The binder covers a patch of a bacterial YdhG-like domain-containing protein where several strands, the loops around them and the side of a helix meet, exposing a mix of aromatic, aliphatic and polar side chains.

Target sequence: MKSPKFNSVEEYLASLDPTKERTLRSVIDLILTQFPELESKMSWNVPNIHRNGKYVVGVCAYKHHLTFSPWSFRVIENFKVRLGKFVLFKNCFQIPVDWEIDEELVKDLVRARLAELD

Starting binder, a nanobody (VHH): QVQLVESGGGLVQAGGSLRLSCAASGFTSDYYVRHWYRQAPGKEREWVAAISTFDGSRHYADSVKGRFTISRDNAKNTVYLQMNSLKPEDTAVYYCNVEVLVGPFHIKEYWGQGTQVTVSA

The predicted pose of the binder on its target:
């Protein structure tokens, strides 16, 4: 399926229905606030968060769910028990469009990915 | 490319059972997530169940937990939805859906054409 080209994370988020926009914005804002060395940008036409050009988190929205990726199959494997309520792919998992953000889980996933990059 | 063929729909009395099948072809060696969705007349399409081939986990909507079971047969590349204790509220077109990981974390989805399930009172 072809999506419109988005030129910024804000343009991408503004294209979503309000529930998805709120949820993804909250996830992105949490990460950027808690890890100020990270930056957001568009890559592969979806929001990504990176440190010095190395990807840390990617997110995107689909019709019925959202997707969160820590950019690592090893991080997903190591977190399988904590991710047990989510539908998993090799290197990402699906979250509800109106997810009550599990802030500690998100922060721990980011920390684990950053540890791989160090 | 991925193709999906659904079967097993039909008319059944309340309390009865049906087994839906979704045969898939065209998959690569990557892991996939298989879903069932349903759409009743005049309602939004709703998620019913999922099975991840990455870790074998199964997930269900609250409205079907304990009554429906999703399973797979890897040799036939087929996913099943066993529907027991059916209620008139389960009447819907049931769709199978496959989500394929196609980039670093991007997902491409494929839909079947649906199979009608009608549960009479």
């Amino acid at each position: 399926m072809k999506s419109p080209k988005f030129n910024s994370v804000e343009e991408y988020l503004a294209s979503l229905d309000p529930t998805k926009e709120r949820t993804l914005r909250s996830v992105i804002d949490l990460i950027l606030t808690q890890f100020p060395e990270l930056e957001s940008k568009m890559s592969w036409n979806v929001p990504n968060i990176h440190r010095n050009g190395k990807y840390v988190v990617g997110v995107c929205a689909y019709k019925h769910h959202l997707t969160f990726s820590p950019w690592s199959f090893r991080v997903i494997e190591n977190f399988k028990v904590r991710l047990g309520k989510f539908v998993l792919f090799k290197n990402c998992f699906q979250i509800p469009v109106d997810w009550e953000i599990d802030e500690e889980l998100v922060k721990d996933l980011v920390r684990a990915r950053l540890a791989e990059l160090d | 490319q991925v193709q999906l063929v659904e079967s097993g729909g039909g008319l059944v009395q309340a309390g009865g059972s049906l087994r839906l099948s979704c045969a898939a072809s065209g998959f690569t060696s990557d892991y996939y997530v298989r879903h069932w969705y349903r759409q009743a007349p005049g309602k939004e399409r709703e998620w019913v169940a999922a099975i991840s081939t990455f870790d074998g986990s199964r997930h269900y909507a609250d409205s079907v937990k304990g009554r429906f079971t999703i399973s797979r047969d890897n040799a036939k590349n087929t996913v099943y939805l066993q529907m027991n204790s059916l209620k008139p509220e389960d009447t819907a077109v049931y769709y199978c859906n496959v989500e394929v990981l196609v980039g670093p974390f991007h997902i491409k989805e494929y839909w079947g054409q649906g199979t009608q399930v009608t549960v009479s009172a």

All structures and binding outcomes here come from computation, and none was measured. Residues are numbered sequentially along each chain, not by an antibody scheme. Each round mutates the best design so far, called the parent sequence, and is compared with it.

Round 1 makes F54→K in CDR2 and L101→S in CDR3. F54 rests on target loop residues L88, F89 and K90, while L101 only grazes that loop. For this variant, predicted association is disfavored relative to the parent sequence. No reliable pose emerges. Losing hydrophobic cover over the loop may be responsible, but the two mutations cannot be separated.

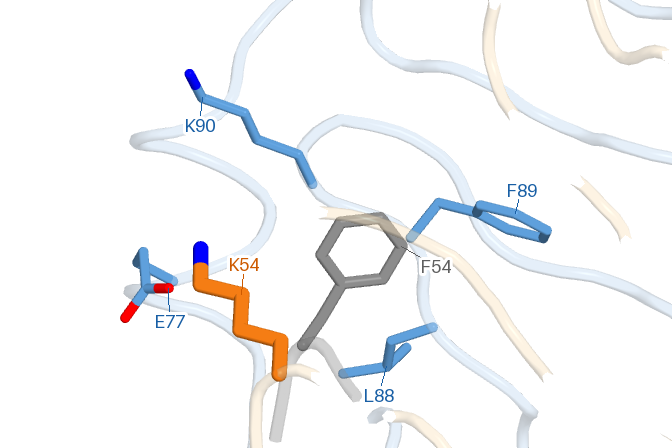
F54→K laid onto the parent's pose, with the old side chain gray, the new one orange and target E77, L88, F89 and K90 blue. These views use one predicted model apiece and draw its polar contacts as dashes; the discussion ignores those that don't recur across predictions.

Round 2 makes Y31→N in CDR1 and L101→M. Y31 just reaches target K90, and L101 skims target F89 through C92. When the pair is modeled, the complex is greatly stabilized, and the variant becomes the parent sequence. N31 lies against target F89 and K90, hydrogen bonding to the K90 backbone and N91. M101 settles on target F89, and binder D30 gains a salt bridge to target K90. The compact amide probably suits this loop better than a ring, though M101 may also contribute.

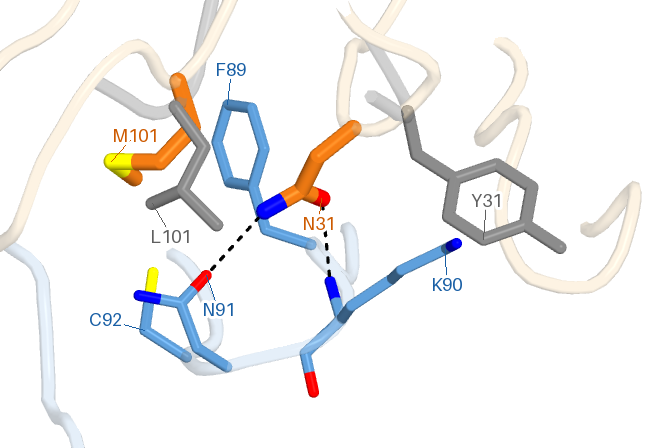
Y31→N and L101→M beside target F89, K90, N91 and C92.

Round 3 makes F54→W. Here F54 touches target I76, E77 and K80 on the helix, plus L88 and K90. The mutation has essentially no effect on predicted binding and is not kept. W54 retains all those contacts except E77, suggesting room for a larger ring but no benefit from it.

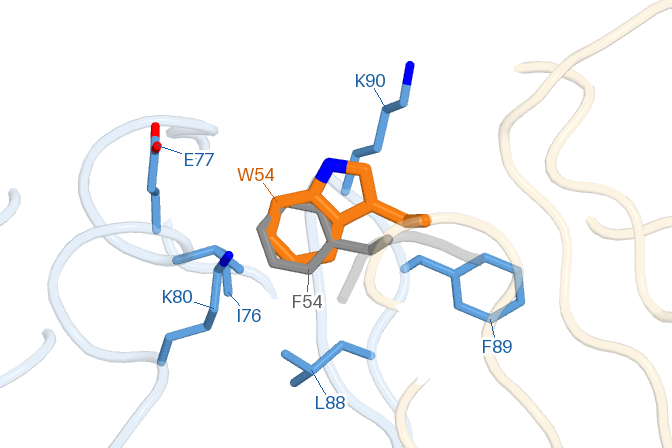
F54→W among target I76, E77, K80, L88 and K90.

Round 4 makes N31→Q and I107→L. N31 hydrogen bonds to target K90 and N91, and I107 in CDR3 leans on target Y62 and F89. Grafting these onto the parent sequence loosens its predicted grip. Q31 keeps the K90 bond but loses target N91 and F89, while L107 keeps both partners. The longer amide is therefore the likelier cause.

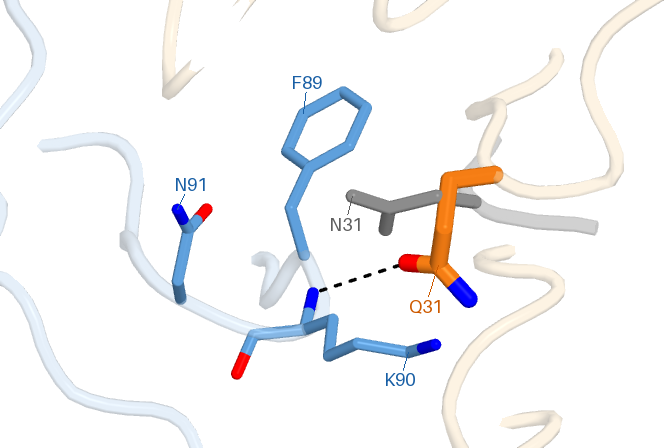
N31→Q beside target F89, K90 and N91.

Round 5 makes N31→D and S57→N. N31 holds the target's F89 to N91 stretch, while S57 in CDR2 has no lasting contact. Computed association is on par with the parent sequence, which stays. D31 lacks only the bond to target N91, N57 brushes target G84, and binder D55 settles on target L88. Side-chain size may matter more at position 31 than that one bond.

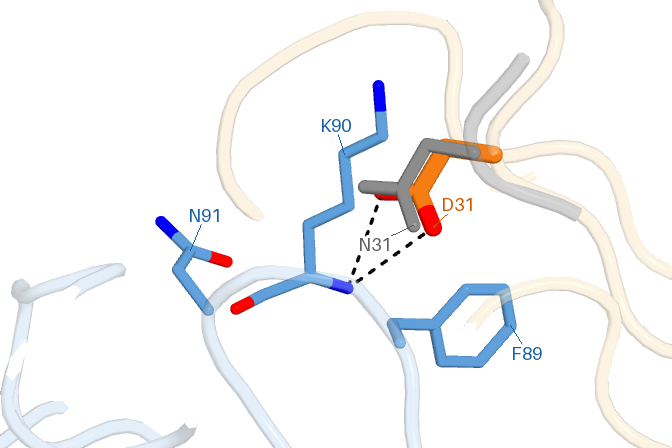
N31→D beside target F89, K90 and N91.

Round 6 makes N31→W and F105→Q. N31 bonds to target K90 and N91, and F105 in CDR3 nestles among target V46, G58, C60, S69 and W71. The modeled complex is strongly destabilized, with no dependable pose to inspect. Crowding at the loop and a polar group in a largely nonpolar pocket are both plausible causes.

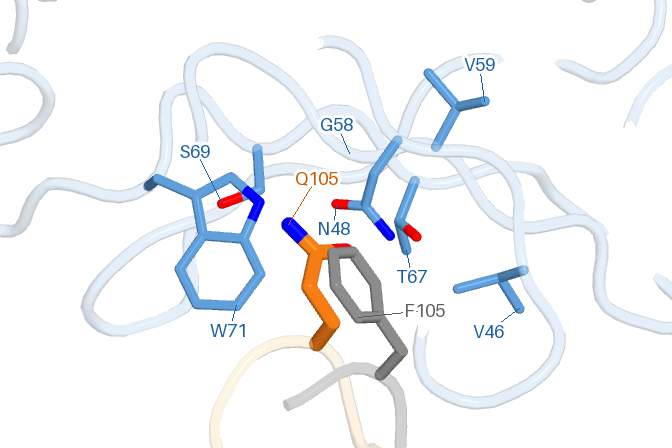
F105→Q with target V46, N48, G58, S69 and W71.

Round 7 makes E99→V and F105→D. E99 in CDR3 hydrogen bonds to target H65 and Q94 and touches F89, while F105 fills the pocket by target V46 and W71. Together they impair predicted binding. V99 contacts target Y62 and F89 but makes neither bond. D105 touches target W44 and V46 and bonds to N48, leaving most of the pocket. Both losses probably count.

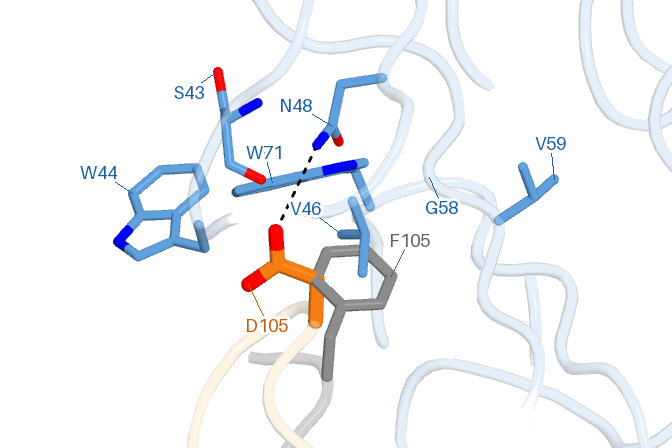
F105→D with target W44, V46, N48, G58 and W71.

Round 8 makes F54→I and E99→D. F54 spans the target's helix and L88 loop, and E99 bonds to target H65 and Q94. The mutations greatly loosen the computed grip. The binder adopts another pose, with I54 grazing target F73 and D99 forming a salt bridge to target K90. The shorter side chains may be unable to reach the original partners.

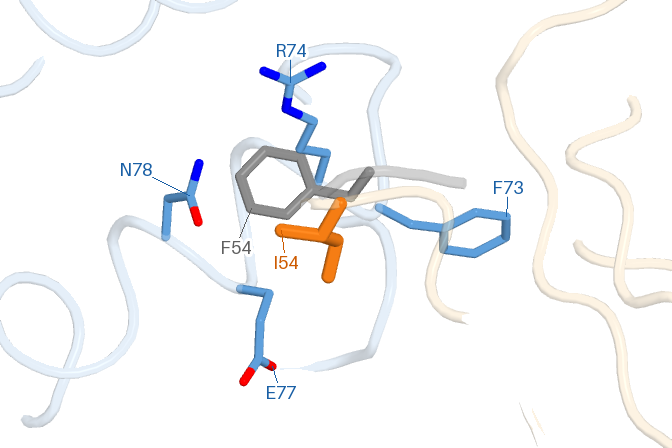
F54→I near target F73, R74, E77 and N78, with the parent laid onto the variant's pose.

Round 9 makes V33→G in CDR1 and D55→Y in CDR2. V33 sits on target V87 and F89, and D55 lightly touches target L88. Predicted association is disfavored. Y55 contacts target I76, K80 and L88 and bonds to E77, but G33 hardly reaches target F89. Binder F54 also loses target I76 and E77, so the tyrosine may merely take over its neighbor's contacts while glycine leaves a gap.

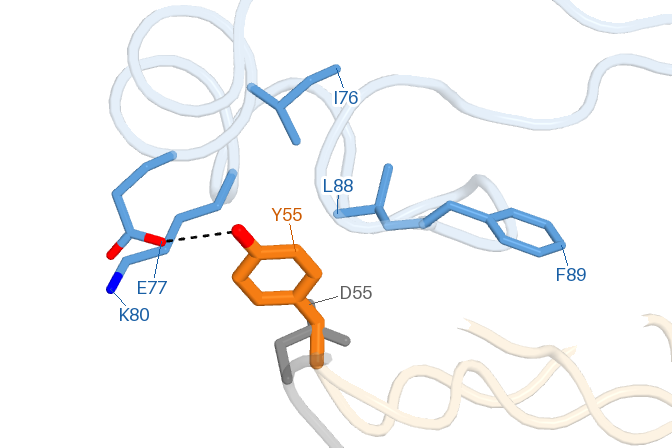
D55→Y among target I76, E77, K80 and L88.

Round 10 makes H59→V and E99→Y. H59 in CDR2 lies along target K85 to V87 and bonds to the F86 backbone, while E99 bonds to target H65 and Q94. When modeled, the complex is destabilized. V59 only skims target K85 and F86, and Y99 rests on target H65 and F89. The loss of hydrogen bonds at both sites is a likely reason.

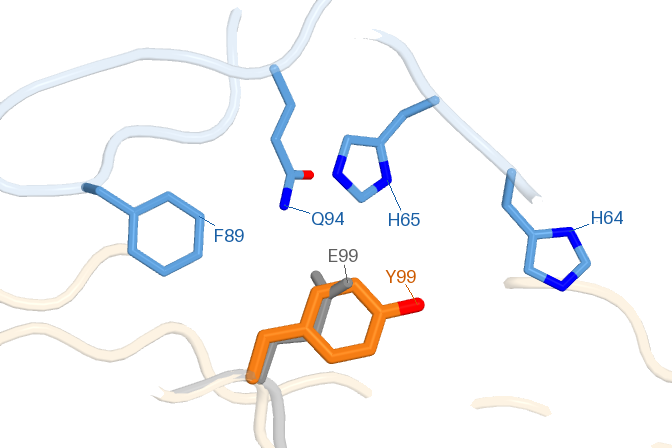
E99→Y with target H64, H65, F89 and Q94.

Round 11 makes N31→Y and I107→G. N31 bonds to target K90 and N91, and I107 covers target Y62 and F89. The pair severely impairs predicted binding, and no trustworthy pose is found. Restoring tyrosine probably gives back some of the gain from round 2, while glycine offers the two target rings no side chain.

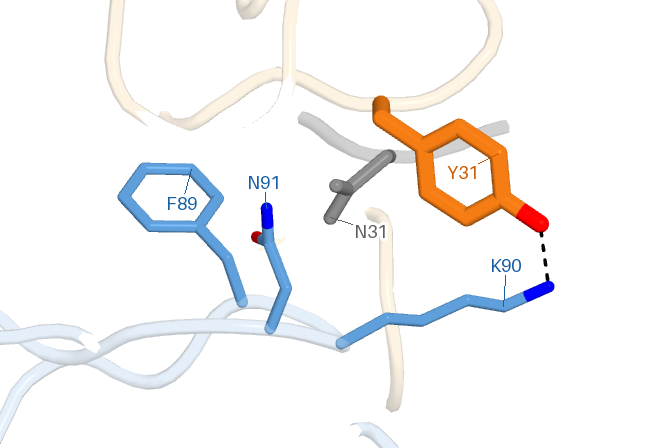
N31→Y beside target F89, K90 and N91.

Round 12 makes N31→R alone, replacing the amide that fits against target F89, K90 and N91. This greatly loosens the predicted grip. The binder sits differently, with R31 against target Y55 and W71. A long cationic side chain seems ill suited to a snug site beside a target lysine.

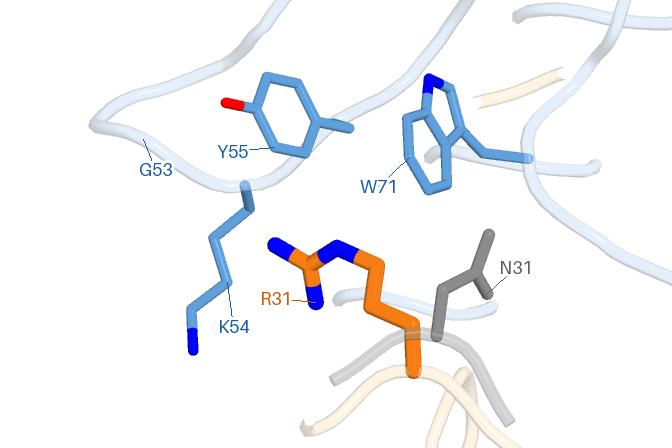
N31→R near target G53, K54, Y55 and W71, with the parent laid onto the variant's pose.

Round 13 makes H35→Q in CDR1 and D55→N. H35 grazes target Q94, and D55 grazes target L88. Predicted association is favored, and both mutations join the parent sequence. The new side chains remain just as marginal. Elsewhere, binder E99 and F105 gain packing against target H65 and W44 respectively, and binder F54 loses target I76. The contacts do not clearly explain the gain or assign it to either mutation.

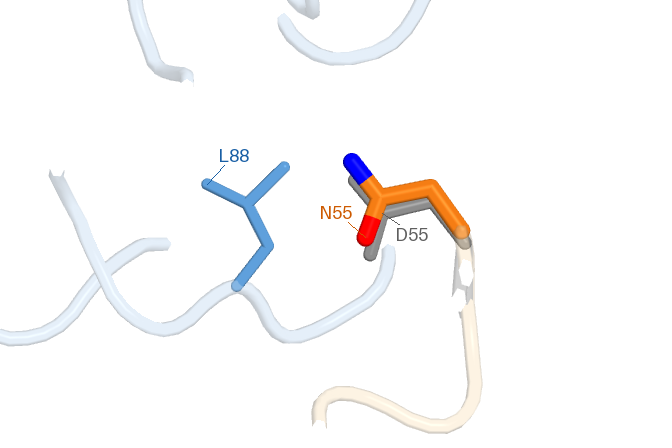
D55→N beside target L88.

Round 14 makes E99→L and I107→V. E99 bonds to target H65 and Q94, and I107 touches target Y62 and F89. The modeled complex is destabilized. L99 keeps only target F89, and V107 only target Y62. Leucine cannot replace the hydrogen bonds and valine seems too short to span both rings, so either could account for the drop.

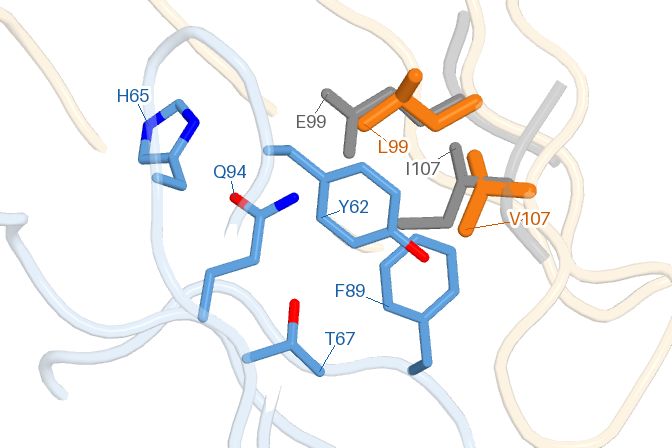
E99→L and I107→V with target Y62, H65, F89 and Q94.

Round 15 makes F105→I. F105 contacts target W44, V46, G58, C60, S69 and W71, and its backbone bonds to target Y62. Introduced alone, the mutation improves predicted binding and is carried forward. I105 keeps all but C60 and the Y62 bond. New hydrogen bonds join binder Q35 to target Q94, the binder P104 backbone to target N91, and binder H106 to the target W44 backbone. A smaller hydrophobe may let the surrounding residues seat better.

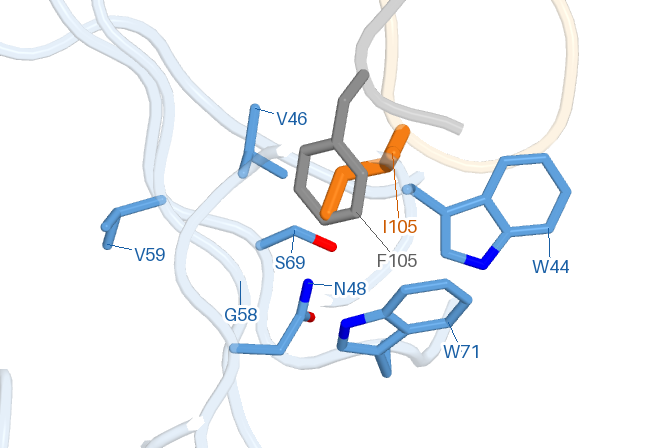
F105→I with target W44, V46, G58, S69 and W71.

Round 16 makes E99→Y and I107→Y. E99 bonds to target H65 and Q94, and I107 lies on target Y62 and F89. Grafting both onto the parent sequence greatly loosens its predicted grip. Both tyrosines contact target H65 and F89, and Y107 bonds to H65, but neither Y99 nor binder Q35 bonds to target Q94. Two bulky rings probably disrupt this polar network.

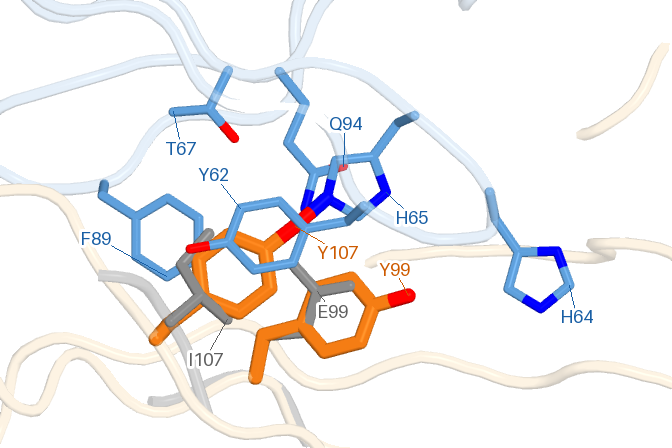
I107→Y and E99→Y with target Y62, H65, F89 and Q94.

The best design overall is the round 15 variant, carrying Y31→N, H35→Q, D55→N, L101→M and F105→I. It is predicted to bind far better than the starting nanobody, with a confidently modeled interface.

Final sequence: QVQLVESGGGLVQAGGSLRLSCAASGFTSDNYVRQWYRQAPGKEREWVAAISTFNGSRHYADSVKGRFTISRDNAKNTVYLQMNSLKPEDTAVYYCNVEVMVGPIHIKEYWGQGTQVTVSA

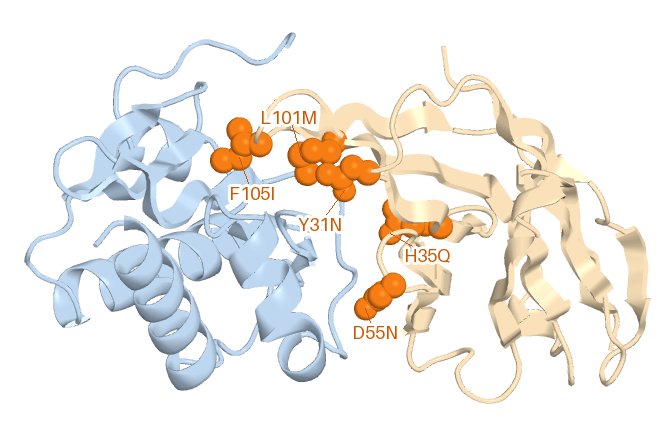
The final complex, with the target pale blue, the binder pale orange and side chains that differ from the start as orange spheres.

Against this target, the predictions favor a short polar residue at binder position 31, asparagine or perhaps aspartate, bonding to the target K90 backbone while binder D30 pairs with that lysine's charge. They favor a hydrophobe at 105 for the pocket by target V46 and W71, with isoleucine ahead of phenylalanine, and an aromatic ring at 54 between the target's helix and L88 loop.

The favored design also surrounds target F89 with nonpolar V33, M101 and I107. It uses E99 and Q35 for hydrogen bonds at the target's H65 and Q94 site, and H59 for the target F86 backbone. These positions change only in paired mutations, so their individual roles are less certain.

The predictions argue against arginine at 31. With the same caution about pairs, they also disfavor other long or bulky residues there, polar residues at 105, lysine or isoleucine at 54, smaller side chains at 33, 59 or 107, and replacing E99.